Target, the bacterial FAD assembly factor SdhE: MDNDQDLDVIRKRLIYRAWHRGTREMDMLIGNFAKSYVPHFNTNELSEFENILNIPDQDLYDWYSGRKQIPENQSGHVMKKFLKHRFSA

Starting binder, a 121-residue nanobody: QVQLVESGGGLVQAGGSLRLSCAASGYTDSIEVMGWFRQAPGKEREGVAAMRTRDGVTLYADSVKGRFTISRDKGKNTVYLQMDSLKPEDTATYYCAADTGLNIGTWFDHWGQGTQVTVSS

Here is the predicted structure of the unmutated complex.
């Protein structure tokens, strides 16, 4: 807010982290999500996304597929948007 | 500048197979992802399959998992889409696409001309 360039630095760093997070399909999906949405995230959304990047792929996959119900403490706005995200251009 | 040229489209009966090819030329070292999209008449363009160039990790649309396979030649500048067990709903124009990572906010910044796949019942 006080410096839009500082937010852009954070956005670029989180996109880079997402794209280099790992070598599994879920990692590629979250990297695509980051490239699509992170440029438009506000401070609160960026903080939530950073926490999502620390979640193990197995947990993300289980929630994404509906195999397990997402815990209430992980059910934020960005997580909900990610779980609905499908491979798109 | 990157150029993409698709080939391999055609008419096939349901249950059949096709293999699409996409050759990349130009500044291909800049490509981070190559992939396939499709668009049927009156529908939005949708992703089909993608491969990350640095490590070969793949991503598939749910509707094609187990039926379609993305692969590449050892030179890594040509990607293929092997389409097995084709269904009439797979009928679409298939586009090859590449992402160079230069445009924040968009995925896939280079596109081929498209090749038609028609699956008859």
């Amino acid at each position: 807010m006080d410096n839009d360039q500082d937010l852009d630095v954070i956005r670029k760093r989180l996109i880079y982290r997402a794209w280099h997070r790992g070598t599994r399909e879920m990692d590629m999906l979250i990297g695509n999500f980051a490239k699509s949405y992170v440029p438009h995230f506000n401070t609160n959304e960026l903080s939530e996304f950073e926490n999502i990047l620390n979640i193990p792929d197995q947990d993300l996959y289980d929630w994404y597929s509906g195999r397990k119900q997402i815990p209430e403490n992980q059910s934020g706005h960005v997580m909900k948007k990610f779980l609905k995200h499908r491979f798109s251009a | 500048q990157v150029q993409l040229v698709e080939s391999g489209g055609g008419l096939v009966q349901a249950g059949g197979s096709l293999r699409l090819s996409c050759a990349a030329s130009g500044y291909t070292d800049s490509i981070e992802v190559m992939g396939w999209f499709r668009q049927a008449p009156g529908k939005e363009r949708e992703g089909v399959a993608a491969m990350r160039t640095r490590d070969g990790v793949t991503l598939y649309a749910d509707s094609v998992k187990g039926r379609f396979t993305i692969s590449r030649d050892k030179g890594k500048n040509t990607v293929y889409l092997q389409m097995d067990s084709l269904k009439p709903e797979d009928t679409a124009t298939y586009y090859c696409a590449a992402d160079t990572g230069l445009n924040i906010g968009t995925w896939f910044d280079h596109w081929g001309q498209g090749t038609q796949v028609t699956v008859s019942s």

The site on SdhE is mostly helical, taking in D8, R11, K12, I15, W19, H20, E25, M28, L29, G31, N32, K35, S36 and P39. Loops add G22, T23, R24, F87, S88 and A89. Numbering is sequential along each chain and follows no antibody scheme. All structures here are computed rather than measured, as is every judgment of how a substitution affects binding.

Round 1 is R54Y, and predicted binding is weakened relative to the starting design. In CDR2, R54 hydrogen-bonds to the backbone of target W19 and rests against target H20. The tyrosine variant cannot be placed reliably on SdhE, so its contacts are unknown. A rigid ring may be unable to reach the backbone as the flexible arginine does. R54 stays.

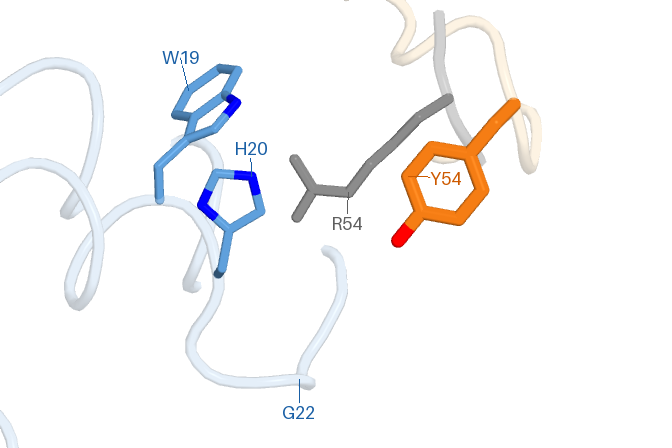
R54Y beside target W19, H20 and G22, with the old side chain in gray, the new one in orange and target residues in blue. In every panel, a dashed line is a polar contact in that particular model; the text counts only contacts that most of the models share.

Round 2. Versus the best design so far, I104N is predicted to bind about equally well. I104 in CDR3 lies against target K12 and P39, whereas asparagine keeps no consistent contact. The isoleucine's packing therefore seems to contribute little. The substitution is not kept.

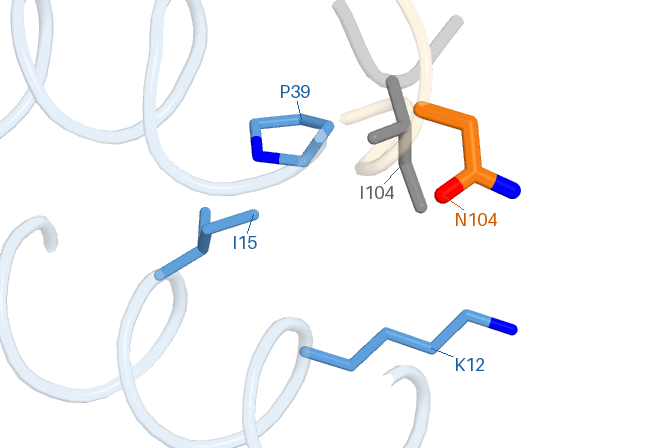
I104N with target K12, I15 and P39.

Round 3, A50V with W107Y: a worse predicted binder. A50 in CDR2 touches target F87, and W107 in CDR3 spreads over target W19, M28, N32 and F87. The variant gives no trustworthy complex. Valine adds bulk and tyrosine shrinks the aromatic surface, but their effects cannot be separated. Both are dropped.

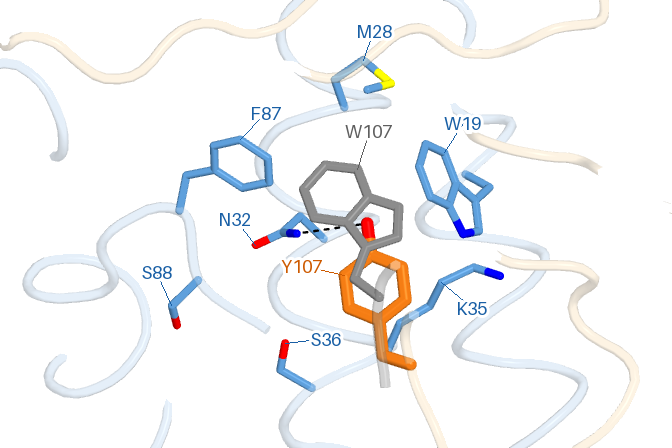
W107Y among target W19, M28, N32 and F87.

Round 4. With the best design so far as the baseline, R54G lowers predicted affinity. Glycine removes the side chain that reaches target W19 and H20, and the binding geometry becomes uncertain. Since both a large ring and no side chain fare worse, the likely requirement is arginine's reach and ability to donate hydrogen bonds. R54 is retained.

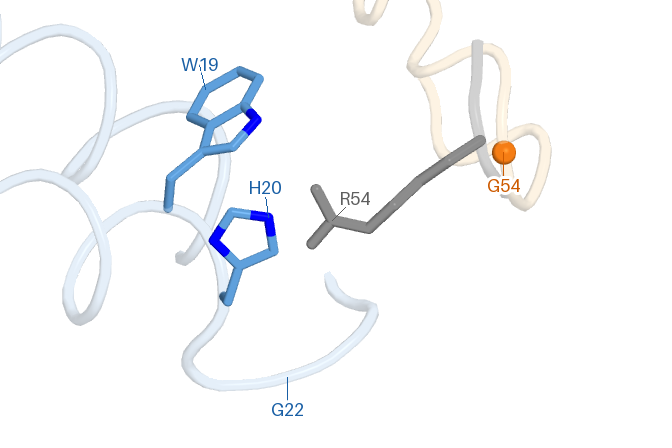
R54G near target W19, H20 and G22.

Round 5 is D99I, and the computed call is weaker binding than the best design so far. D99 in CDR3 forms a salt bridge with target K35. The new contacts are unresolved, but isoleucine cannot pair with a lysine's charge, which plausibly accounts for the loss. D99 stays.

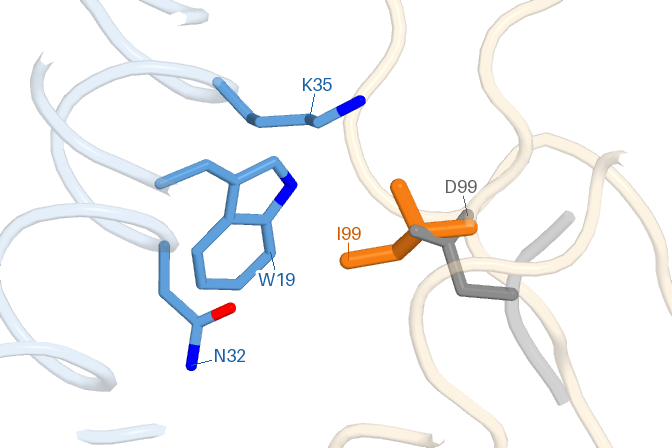
D99I with target W19, N32 and K35.

Round 6. Versus the best design so far, A50Y is predicted to bind worse. The alanine methyl sits against target F87, and with tyrosine there the nanobody has no dependable placement. A spot already within reach of a methyl group probably lacks room for a ring. A50 stays.

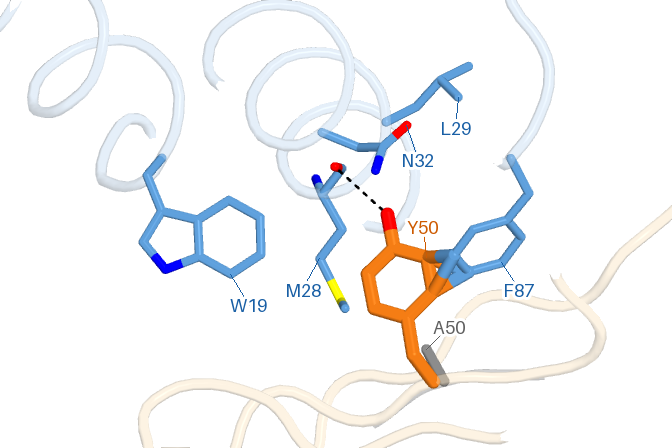
A50Y near target M28, L29 and F87.

Round 7, L59S: a far worse predicted binder. L59 in CDR2 nestles against target E25, M28, L29 and F87, a largely hydrophobic patch. The serine variant yields no reliable structure of the complex. A short, polar side chain would leave that patch poorly covered, suggesting that this packing anchors the interface. L59 is retained.

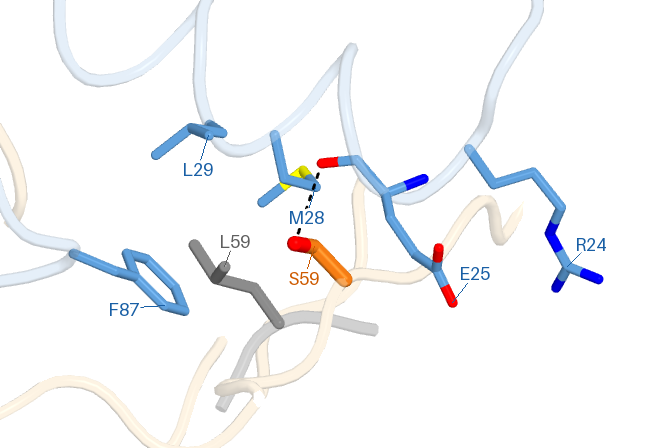
L59S facing target E25, M28, L29 and F87.

Round 8. With the best design so far as the baseline, T58S leaves predicted affinity about level. This CDR2 residue only grazes target E25 and M28, as either threonine or serine, so the lost methyl appears to matter little. The substitution is not carried forward.

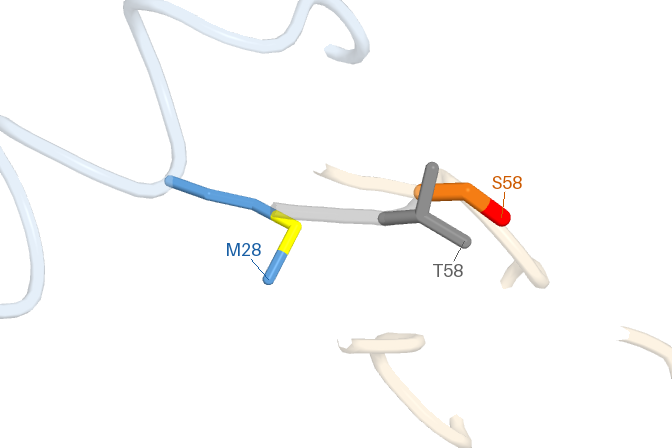
T58S beside target M28.

Round 9 pairs R52T with D99E, and predicted binding is weakened relative to the best design so far. R52 in CDR2 hydrogen-bonds to the backbone of target W19 and G22 and leans on target W19 and M28, while D99 pairs with target K35. The variant's contacts cannot be read with confidence. Threonine is probably too short to replace arginine, and glutamate keeps the charge but shifts it, so either could be responsible. Neither is kept.

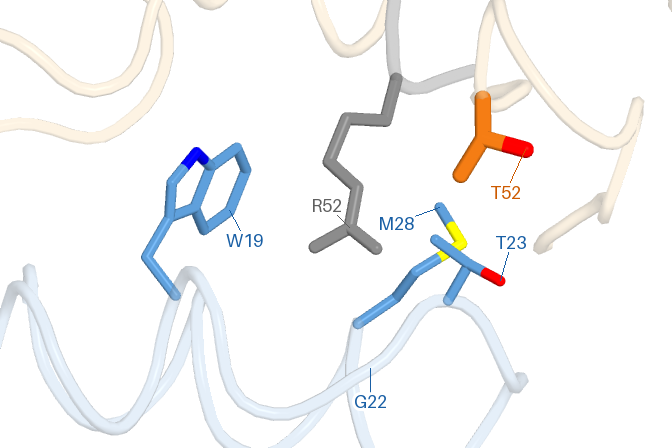
R52T with target W19, G22, T23 and M28.

Round 10. Versus the best design so far, E32W with L59Y is predicted to bind far worse. Binder E32 in CDR1 gives up the charge it pairs with target K35, and a bulky phenol replaces the leucine against target E25, M28, L29 and F87. No convincing arrangement emerges. A lost salt bridge and a crowded patch are both plausible causes, and both substitutions are dropped.

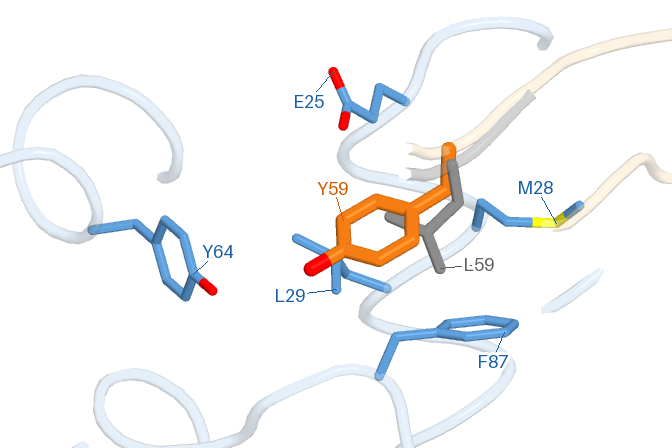
L59Y among target E25, M28, L29, Y64 and F87.

Round 11, D55M: a worse predicted binder. D55 in CDR2 merely brushes target T23, and the methionine variant is not placed with any certainty. The contacts do not explain the loss, though aspartate may help shape the turn next to binder R52 and R54. D55 stays.

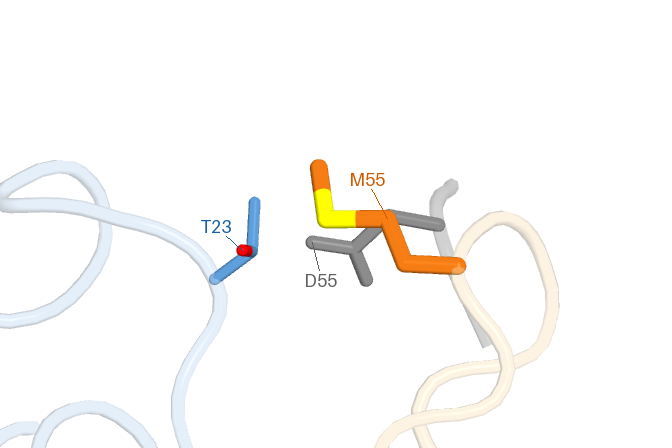
D55M beside target T23.

Round 12. With the best design so far as the baseline, D55N with L59S sharply lowers predicted affinity. The old residues skim target T23 and cover the patch around target M28, respectively, and the new contacts are unresolved. L59S alone produces a large loss, so this says little about D55N. Neither is kept.

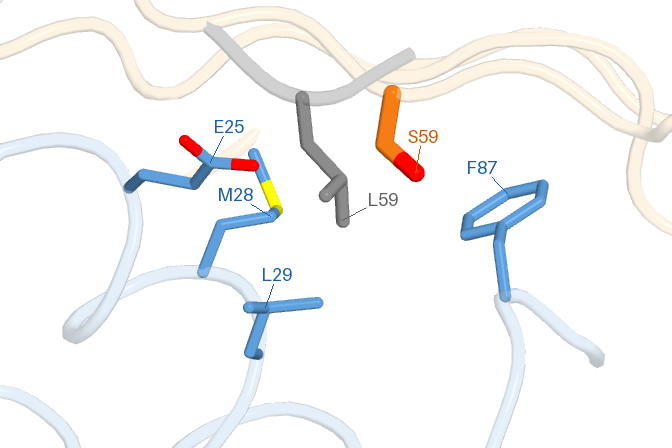
L59S with target E25, M28, L29 and F87.

Round 13 pairs T58K with W107N, and predicted binding is improved relative to the best design so far. K58, like the threonine before it, hardly meets target E25 and M28. At binder position 107, the tryptophan's packing on target W19, M28, N32 and F87 gives way to a polar network. N107 hydrogen-bonds to the backbone and side chain of target N32 and to target S36, and rests on target K35 and A89. Binder F108 also gains contact with target A89.

The new hydrogen bonds are a plausible source of the gain, since an amide suits this polar stretch of helix, but neither substitution is tested alone. Both are carried forward.

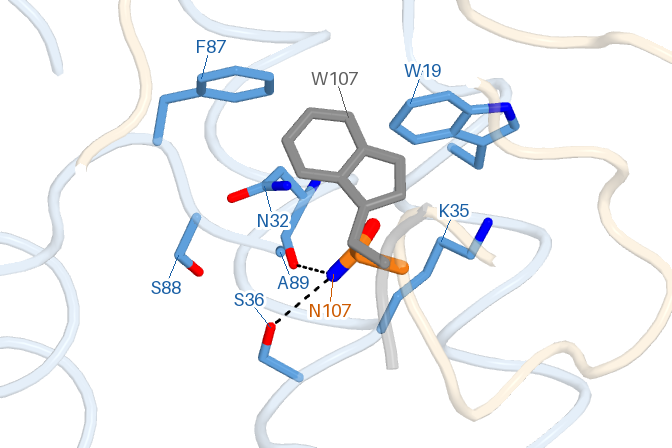
W107N among target W19, N32, K35, S36, F87 and A89.

Round 14. Versus the best design so far, now carrying K58 and N107, D55L with F108L is predicted to bind far worse. D55 lies at the fringe by target T23, and F108 in CDR3 presses on target F87 and A89. The variant has no credible docked geometry. The earlier loss with D55M makes a hydrophobic residue at 55 suspect, but the share due to F108L is unknown. Both are dropped.

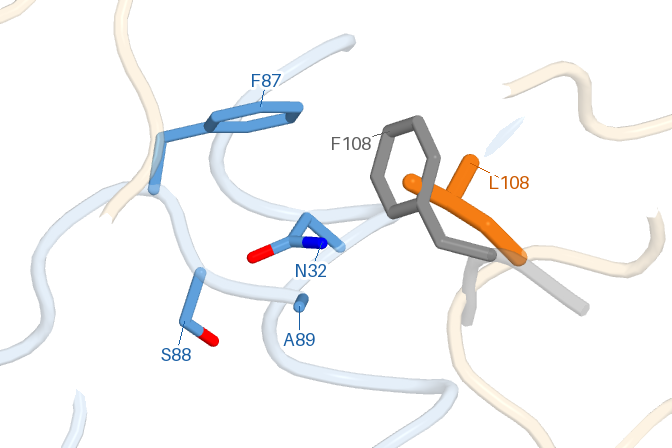
F108L near target N32, F87, S88 and A89.

Round 15, L59V: essentially no change in predicted binding. Valine meets target E25, M28, L29 and F87 just as leucine does. Set beside the serine result, this suggests that the patch tolerates a shorter side chain if it remains hydrophobic. L59 stays.

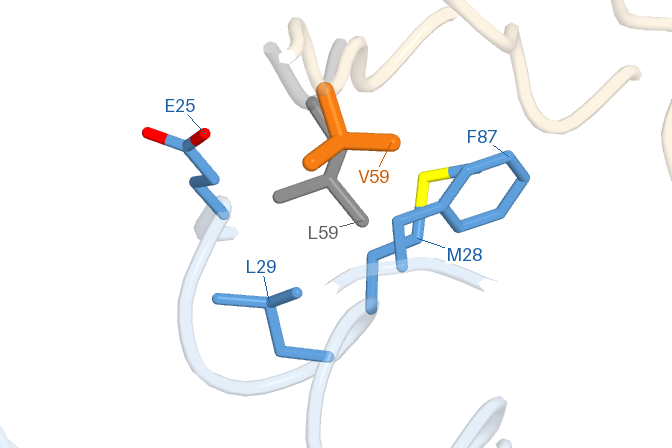
L59V facing target E25, M28, L29 and F87.

Round 16. With the best design so far as the baseline, T106Y with N107Q keeps predicted affinity about where it is. Position 106 in CDR3 only skims target K35, before and after. Q107 preserves the hydrogen bonds to target N32 and S36 and the packing on target K35 and A89, and adds packing on target N32. The salt bridge from binder E32 to target K35, seen at the start, reappears. Either amide seems to serve at 107, but the added contacts bring no clear benefit and the pair is not kept.

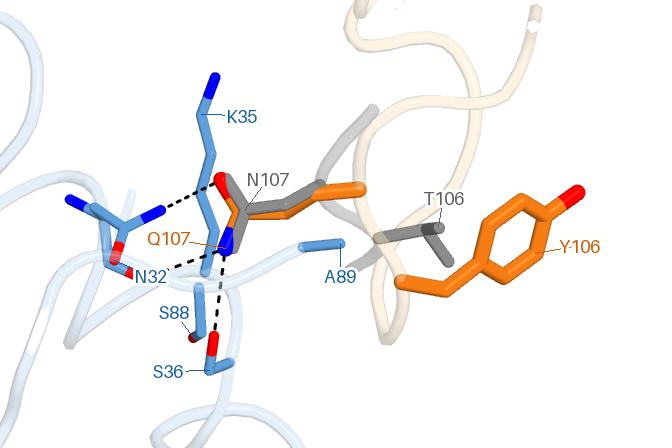
N107Q and T106Y with target N32, K35, S36, S88 and A89.

Round 17 is F108A, and the computed call is stronger binding than the best design so far. The phenylalanine lies against target F87 and A89, whereas alanine only just reaches A89. Elsewhere, binder N107 gains a hydrogen bond to the backbone of target S88 and packing on target N32. Binder R54 gains a hydrogen bond to target H20, and binder I104 loses touch with target K12. Removing the ring may let CDR3 settle closer to the target's C-terminal tail. F108A is carried forward.

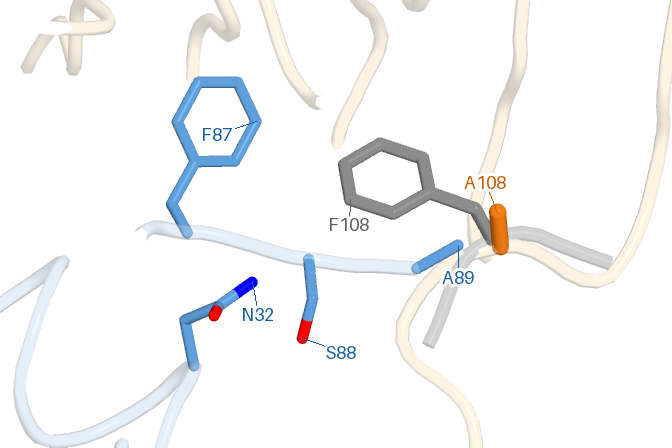
F108A beside target N32, F87, S88 and A89.

Round 18. Versus the best design so far, I104Y is predicted to bind better. By now isoleucine touches only target P39, while tyrosine spans target K12, I15 and P39. Binder N107 picks up hydrogen bonding to target N32, and the bond from binder R54 to target H20 disappears. The longer aromatic side chain probably covers nonpolar surface that neither isoleucine nor asparagine covers well, which would also explain why those two fare alike. I104Y is carried forward.

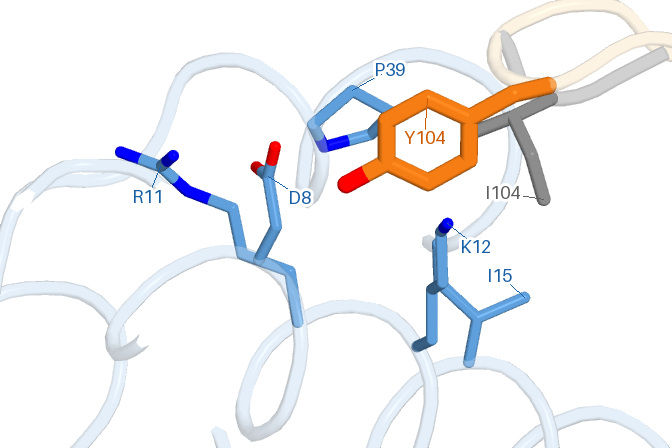
I104Y with target D8, R11, K12, I15 and P39.

Round 19, L59I: no appreciable change in predicted binding. Isoleucine retains the leucine's contacts with target E25, M28, L29 and F87. As with valine, aliphatic character seems to matter more than where the chain branches. L59 stays.

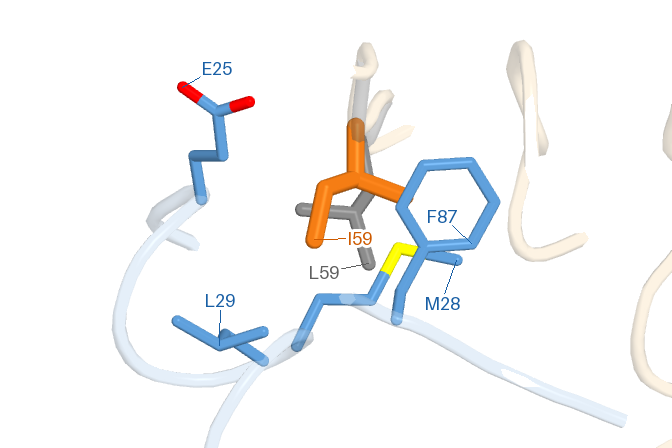
L59I facing target E25, M28, L29 and F87.

The best design overall carries T58K, I104Y, W107N and F108A. It is predicted to bind far better than the starting design, with moderate confidence in the modelled interface.

Final sequence: QVQLVESGGGLVQAGGSLRLSCAASGYTDSIEVMGWFRQAPGKEREGVAAMRTRDGVKLYADSVKGRFTISRDKGKNTVYLQMDSLKPEDTATYYCAADTGLNYGTNADHWGQGTQVTVSS

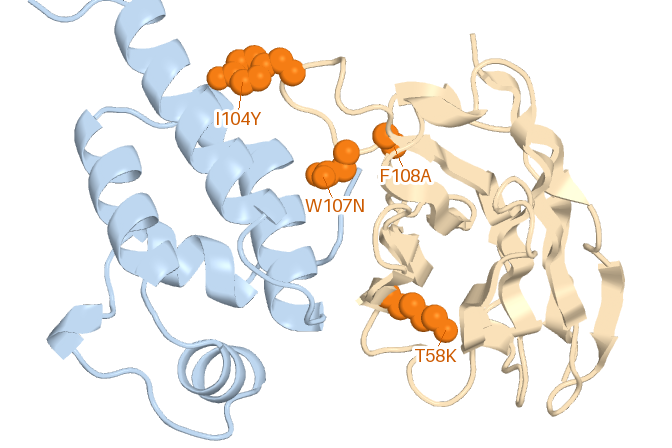
The whole final complex, with SdhE in pale blue, the nanobody in pale orange and the side chains that differ from the start as orange spheres.

Against this face of SdhE, the predictions favor a branched aliphatic residue at binder position 59, covering target M28, L29 and F87. Leucine, valine and isoleucine all serve. They also favor arginine at 54 for the target backbone at W19, and aspartate at 99 opposite target K35. Binder R52 and E32 play similar roles, though each is changed only alongside another substitution. Untested support comes from binder V33 on target W19, binder V57 on target T23, R24 and M28, binder Y60 and K65 at target E25, and binder F37 and W111 along the target's tail.

In CDR3, the predictions favor tyrosine at 104 to span target K12, I15 and P39, an amide at 107 to hydrogen-bond with target N32 and S36, and a small alanine beside it at 108. The amide is seen only together with K58, although binder positions 58 and 106 make little contact themselves. The changes to avoid, on these predictions, are a small polar residue at 59, a large ring at 50, loss of the arginine at 54, and a hydrophobic replacement for the aspartate at 99 or 55, even though the latter scarcely reaches the target.